The target is a Gcp-like domain-containing protein from Candidatus Gottesmanbacteria.

Target sequence: MNCKLYFDSSDSFNIIVRLYKQDKLLVEKTKLQKFTSQALLPLINQVCQTAKIKITHISAVEFNTGPGSYTGLKVGAAIANTLGWFLKIPVNGKINIPIEPVYQ

Starting nanobody, numbered sequentially along the chain: QVQLVETGGGLVQPGGSLKLSCAASGSTISFFASGWYRQAPGKQRELVATMINGDPLNSEDSVKGRFTISRDNAKNTVYLQMNSLKPEDTAVYYCNAVLEEDPGEEYWGQGTQVTVSS

Backbone model:
Amino acid sequence: MNCKLYFDSSDSFNIIVRLYKQDKLLVEKTKLQKFTSQALLPLINQVCQTAKIKITHISAVEFNTGPGSYTGLKVGAAIANTLGWFLKIPVNGKINIPIEPVYQ
Amino acid sequence: QVQLVETGGGLVQPGGSLKLSCAASGSTISFFASGWYRQAPGKQRELVATMINGDPLNSEDSVKGRFTISRDNAKNTVYLQMNSLKPEDTAVYYCNAVLEEDPGEEYWGQGTQVTVSS
């Protein structure tokens, strides 16, 4: 099953999360607020809930690696790499390799 | 500083059951990801069970549906229910976690010994 999670937390004031199924955009949510370390995961959960897809059924993660906001990129990379590690799925096309963001 | 402490290990006969606990210290703890690993003497540490966002994932190859991960958020605790235990399940069992409050850090416990023997 092709179920891809995409997110972009590289901008300090704009978080974008998308869920694709079989390469078709299923759900997109954005949040326009100052980024905090606890902002990204709730939006990911809302996207999954709206799509009626459990986060454990995601088959790939892609995220914007920058350049951009240090805090947003650090948190984004941590969440993406955690999903890749625990679900054993590719992150930005790579399996079992942590993806390093490009800061400012 | 968050610390994870495993309890519930011990000696059990083949076919028996144990429930391991992994308690997180701290005032506000929300688990994003958690897992149980084990390491037998002379072997590499292996994944036993994982949970992400409250949804469990079990390794079919390692434990063949005999182990179940769960959590109690009110107690900051993750559990491993182990049923139909076999001598090959003898190992030190470790929990790990990634917290919603600090997703950049992976925490590990010190381990608890499980021995399955007649």

All structures and binding effects described here are predicted, not measured.

Trial 1. What does A33G+L57P do to the starting nanobody?

Prediction: It comes out far behind, with no reliable binding pose. A33 in CDR1 rests on target F86, and L57 in CDR2 on target T56 and L87. Glycine removes a side chain and proline constrains the backbone, so either could be responsible.

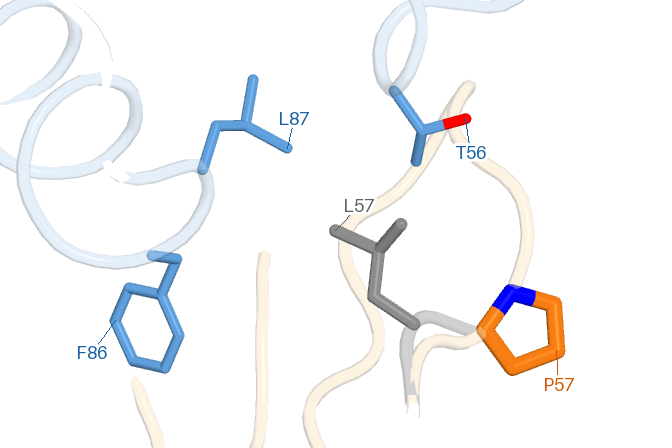
L57P overlaid on the earlier pose near target T56, F86 and L87, with the old side chain gray, the new one orange and target residues blue. In every panel, a dashed line is a polar contact in that particular model; a bond that most other predictions lack is treated as absent in the text.

Trial 2. How does F31I in CDR1 fare?

Prediction: It finishes about level and is not kept. Neither side chain makes lasting contact with the target, which may explain the tolerance, although neighboring F32 loses touch with target I79.

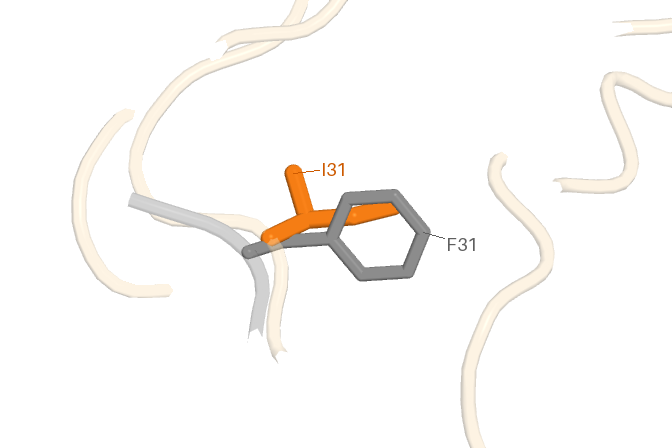
F31I, with no target residue near enough to draw.

Trial 3. What follows from P103D in CDR3?

Prediction: The variant falls far behind. P103 lies against target I79, and with aspartate the model cannot place the binder with confidence. A charge probably suits this hydrophobic spot poorly, and the loop may also need proline's rigidity.

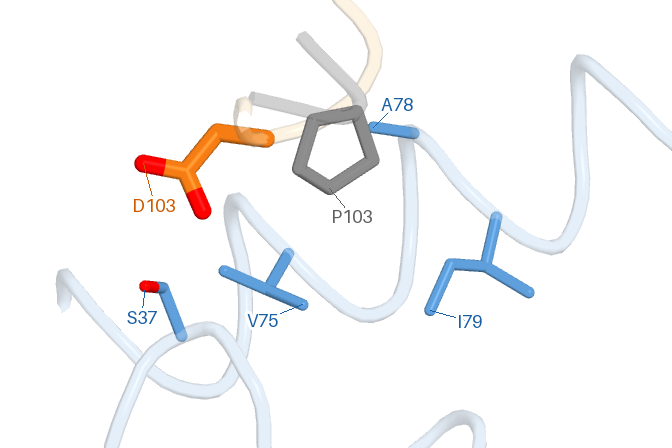
P103D overlaid on the earlier pose near target S37, V75, A78 and I79.

Trial 4. What happens with F32T+S34W in CDR1?

Prediction: This pair comes out far behind, and its pose is uncertain. F32 covers target L41, I79, T82 and L83, a largely hydrophobic helical surface that threonine may be too small to fill. S34 only grazes target F86, and tryptophan may not fit there. The two effects cannot be separated.

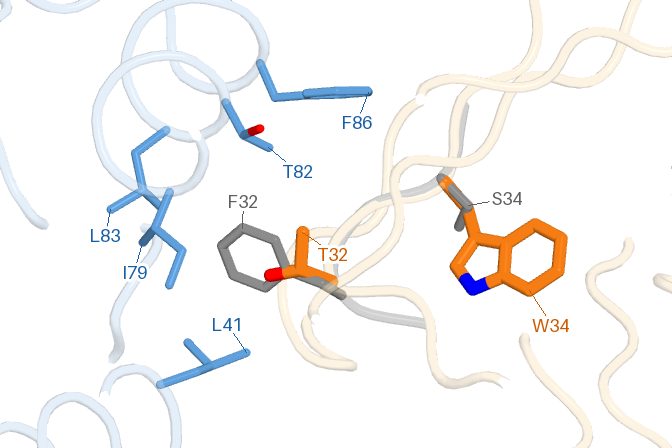
F32T+S34W overlaid on the earlier pose near target L41, I79, T82, L83 and F86.

Trial 5. What about A33P alone?

Prediction: It ends far behind. Alanine's contact with target F86 gives way to a complex with no dependable pose. Proline lacks a backbone NH and restricts the chain, so it may distort CDR1 next to F32.

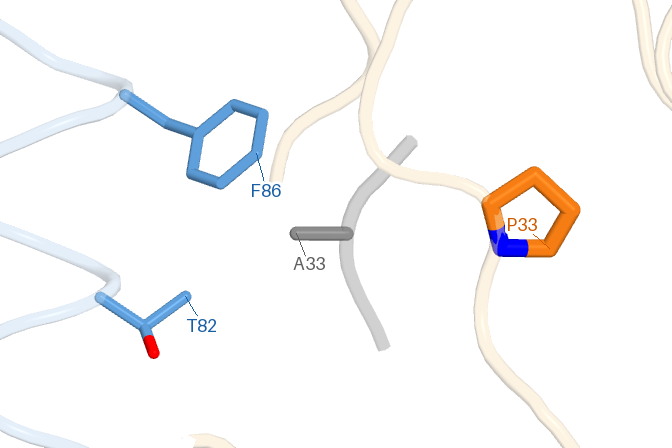
A33P overlaid on the earlier pose near target T82 and F86.

Trial 6. How does L57K+E106Q compare?

Prediction: It comes out ahead and becomes the working design. Position 57 trades leucine's packing on target T56 and L87 for a hydrogen bond from lysine to the L87 backbone. In CDR3, E106 only brushed target W85 and F86, whereas Q106 settles against W85, perhaps because a neutral amide sits more easily beside a ring.

Elsewhere, binder L47 meets target K88, binder I52 reaches target I55, and binder T50 hydrogen-bonds to the target F86 backbone. The credit belongs to the pair.

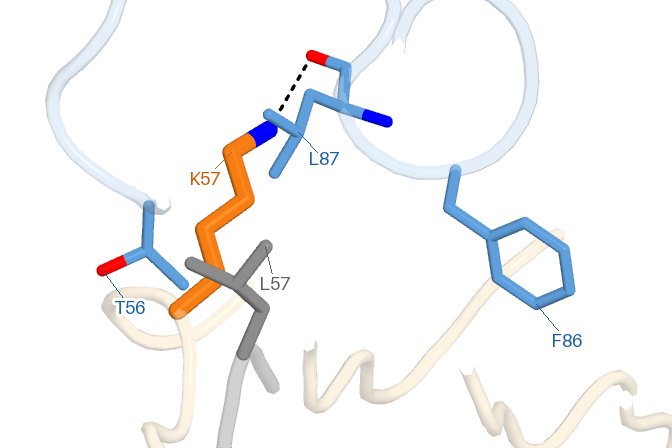
L57K beside target T56, F86 and L87.

Trial 7. What is the effect of E100A in CDR3?

Prediction: The result is essentially a tie, so E100 stays. Glutamate leans on target L41 and alanine hardly reaches it, suggesting that this contact contributes little.

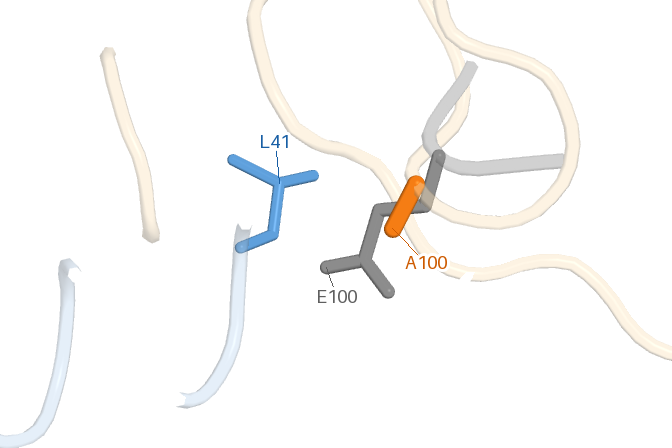
E100A beside target L41.

Trial 8. Where does G35R+G104A land?

Prediction: Far behind the working design, without a trustworthy pose. G35 in CDR1 only skims target F86, as G104 in CDR3 does target A78. A glycine with little contact can still matter by leaving room or allowing a turn, and either role could be disrupted here.

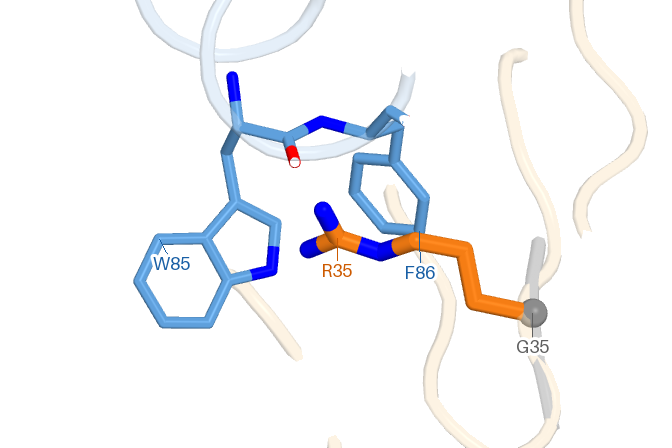
G35R overlaid on the earlier pose near target W85 and F86.

Trial 9. What does N53F in CDR2 do?

Prediction: The variant moves ahead and is carried forward. Asparagine hydrogen-bonds to target N45, while phenylalanine gives up that bond and spreads over target L41, I44, N45 and I55. Covering this mostly hydrophobic patch appears to be worth more than the polar link. Binder D55 also gains contact with target T56, and binder Q106 a hydrogen bond to target W85.

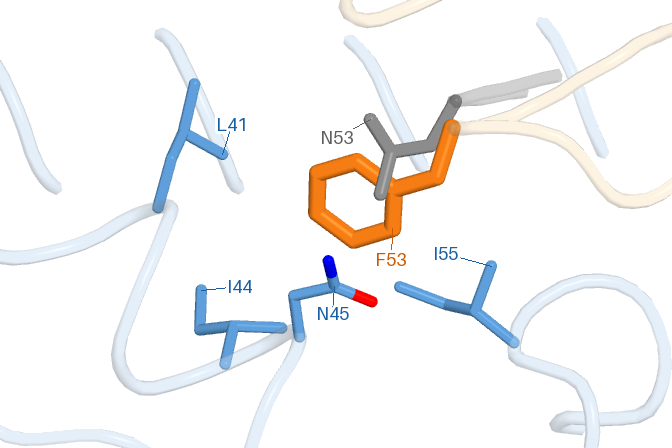
N53F beside target L41, I44, N45 and I55.

Trial 10. How does V98Y in CDR3 turn out?

Prediction: It drops far behind. Tyrosine touches target T82 and F86, just as valine does, but CDR2 suffers: T50 loses its bond to the target F86 backbone, and I52 lets go of target T56 and F86. The larger ring may push the surfaces out of register.

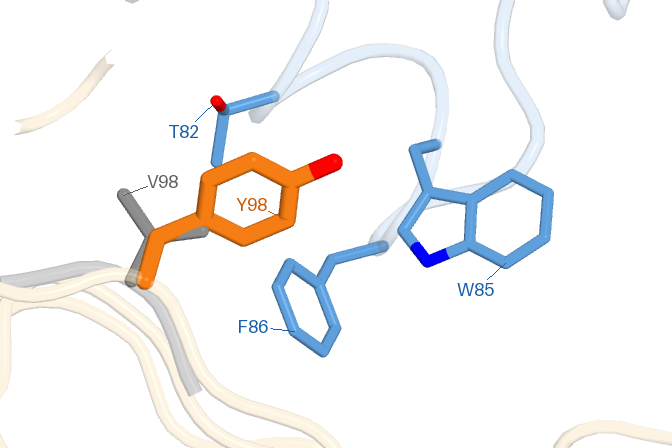
V98Y beside target T82, W85 and F86.

Trial 11. What comes of G35L+E101R?

Prediction: The pair finishes far behind. L35 now presses on target F86, the backbone of R101 in CDR3 bonds to target Q38, previously only grazed, and binder P103 reaches target L41. However, binder I52 and D55 both leave target T56, and binder E100 leaves target L41. Added bulk at 35 may displace the binder, though E101R could contribute.

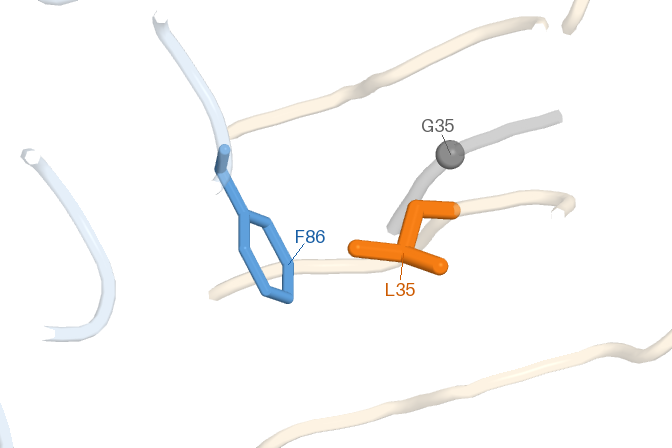
G35L beside target F86.

Trial 12. How does F53Y+D55L in CDR2 perform?

Prediction: It comes out far behind. Y53 hydrogen-bonds to target N45 but loses phenylalanine's packing on target L41, I44 and I55. L55 stays against target K54 and T56, yet aspartate's bond to the target I55 backbone is gone. CDR3 also loses bonds to target T82 and W85, and a new salt bridge from binder E60 to target K88 apparently cannot compensate.

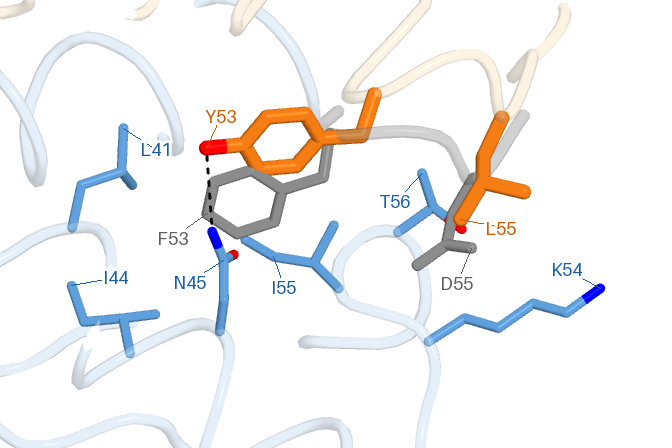
F53Y+D55L beside target L41, I44, N45, K54, I55 and T56.

Trial 13. What happens with F32Y+G54D?

Prediction: This variant pulls ahead and takes over as the working design. Y32 keeps the ring's contact with target L41 and T82 and adds a hydrogen bond to T82, while giving up target I79 and L83. Position 54 in CDR2 has no persistent target contact before or after. Binder Y37 and Q106 lose their hydrogen bonds to target W85, with Y37 packing against it instead. The T82 bond is a plausible source of the gain, but neither mutation is tested alone.

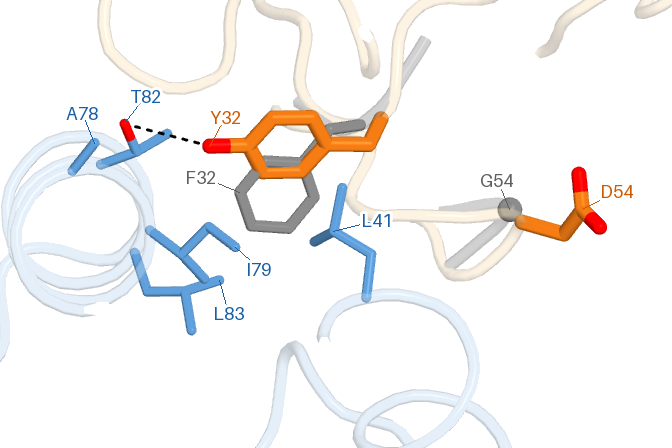
F32Y+G54D with target L41, A78, I79, T82 and L83.

Trial 14. What is the result of F53L+G104P?

Prediction: It comes out behind. Leucine retains only target N45 from the patch that F53 covers. P104 makes firmer contact with target A78 than glycine did, but neighboring P103 loses target I79 and its backbone bond to target T82. Binder Y32 shifts toward target I79 and L83, bonding to the I79 backbone instead of T82. Both loops may contribute to the decline.

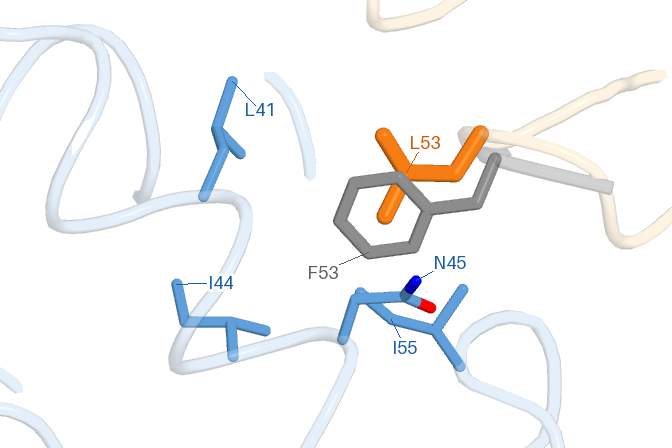
F53L beside target L41, I44, N45 and I55.

Trial 15. How does F53M+K57Y fare?

Prediction: The design falls far behind. Methionine reaches target N45 and I55 but misses L41 and I44, perhaps for lack of a broad, flat face. Y57 sits on target T56, as K57 does by this stage. Binder Y32 again swaps its bond from target T82 to I79, and binder P56 and P103 lose backbone bonds to target T56 and T82, respectively.

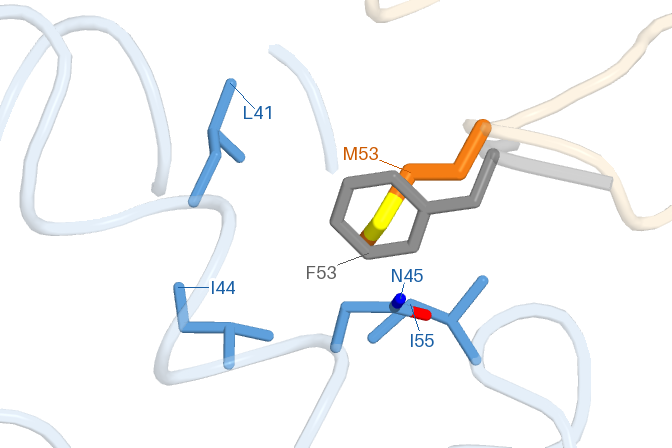
F53M beside target L41, I44, N45 and I55.

Trial 16. What does F53I+Q106I bring?

Prediction: It lands far behind. I53 touches only target N45, and I106 keeps target W85 but loses glutamine's contact with F86. Binder Y32 and P56 lose their bonds to target T82 and T56, and binder I52 leaves target L83. Hydrophobicity alone seems insufficient at 53, though the second mutation clouds the comparison.

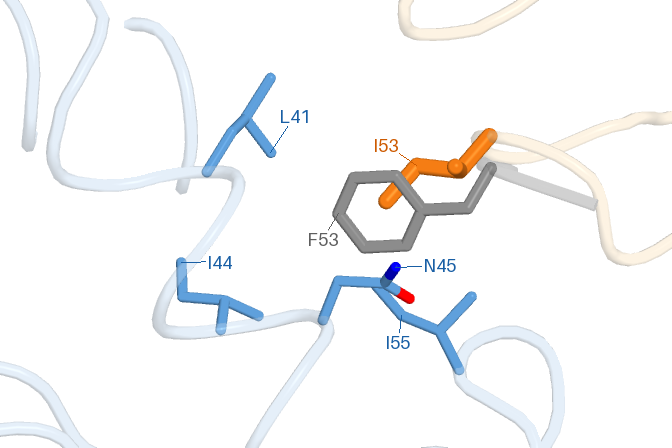
F53I beside target L41, I44, N45 and I55.

Trial 17. What about G35D+F53L?

Prediction: This combination ends far behind, with no convincing pose. F53L still allowed a pose in trial 14, which casts suspicion on G35D. Aspartate would put both bulk and charge next to target F86.

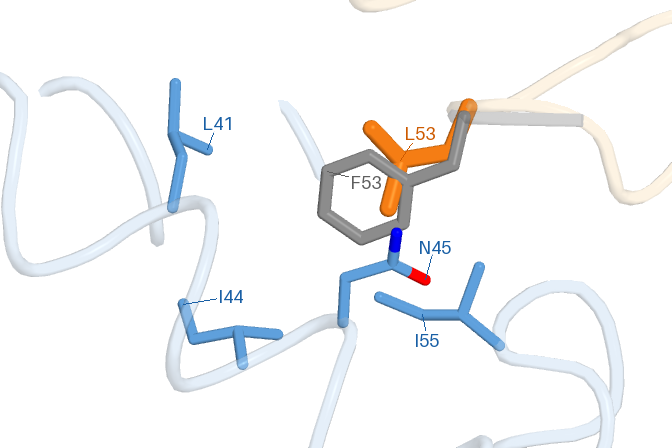
F53L overlaid on the earlier pose near target L41, I44, N45 and I55.

Trial 18. What does S34I do on its own?

Prediction: It comes out far behind, and the pose becomes unreliable. Serine's faint contact with target F86 does not explain so large an effect. As with tryptophan earlier, a bigger side chain may disturb the binder's own packing.

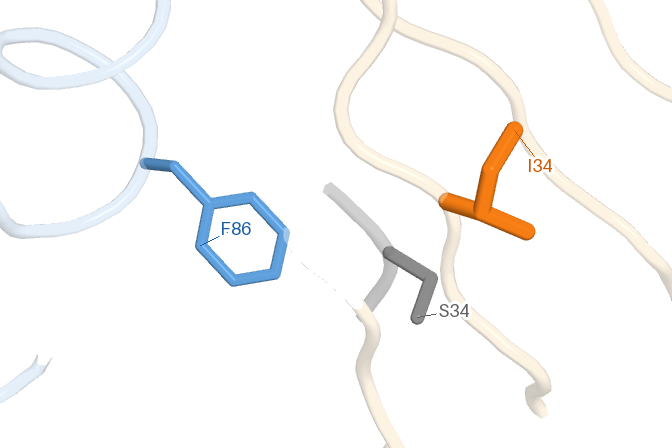
S34I overlaid on the earlier pose near target F86.

Trial 19. How does Y32G+F53H compare?

Prediction: It finishes far behind, without a credible pose. Glycine removes the ring that meets target L41 and T82, while histidine offers a smaller, more polar ring to the patch around target I44 and I55. Both sites are probably weakened.

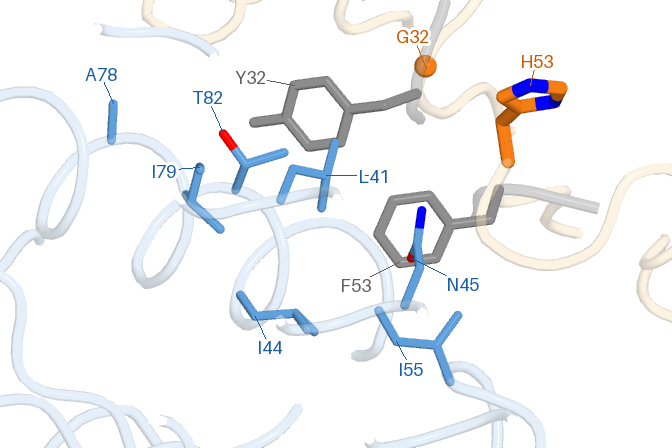
Y32G+F53H beside target L41, I44, N45, I55, A78, I79 and T82.

The best design overall comes from trial 13 and carries F32Y+N53F+G54D+L57K+E106Q. It comes out far ahead of the starting nanobody in the prediction, with a confidently modelled interface.

Final sequence: QVQLVETGGGLVQPGGSLKLSCAASGSTISFYASGWYRQAPGKQRELVATMIFDDPKNSEDSVKGRFTISRDNAKNTVYLQMNSLKPEDTAVYYCNAVLEEDPGEQYWGQGTQVTVSS

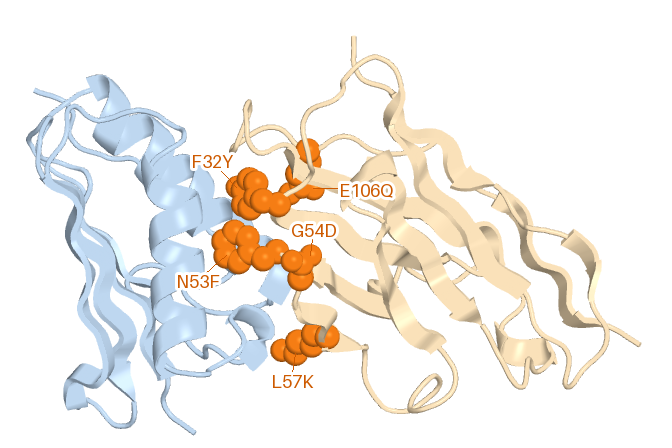
The final complex, with the target pale blue, the binder pale orange and side chains that differ from the start as orange spheres.

The predictions favor a binder that lays aromatic rings on the target's hydrophobic helical surface: phenylalanine at 53 over target L41, I44, N45 and I55, and tyrosine at 32 against target L41 and T82. Around target F86, they favor modest side chains, namely binder A33, T50, I52 and V98. Binder P103 holds target I79 and T82, while binder Y37, Q106 and W108 surround target W85. Along the target's K54 to T56 stretch, binder D55 and P56 supply hydrogen bonds and K57 adds packing.

The tested substitutions at binder 31 and 100 make little predicted difference. The predictions argue against proline at 33, aspartate at 103 and bulk at 34 or 98. On the less certain evidence of paired mutations, they also favor keeping G35, a ring at 32 and F53. A new contact is no guarantee of a predicted gain, especially when it costs established contacts elsewhere.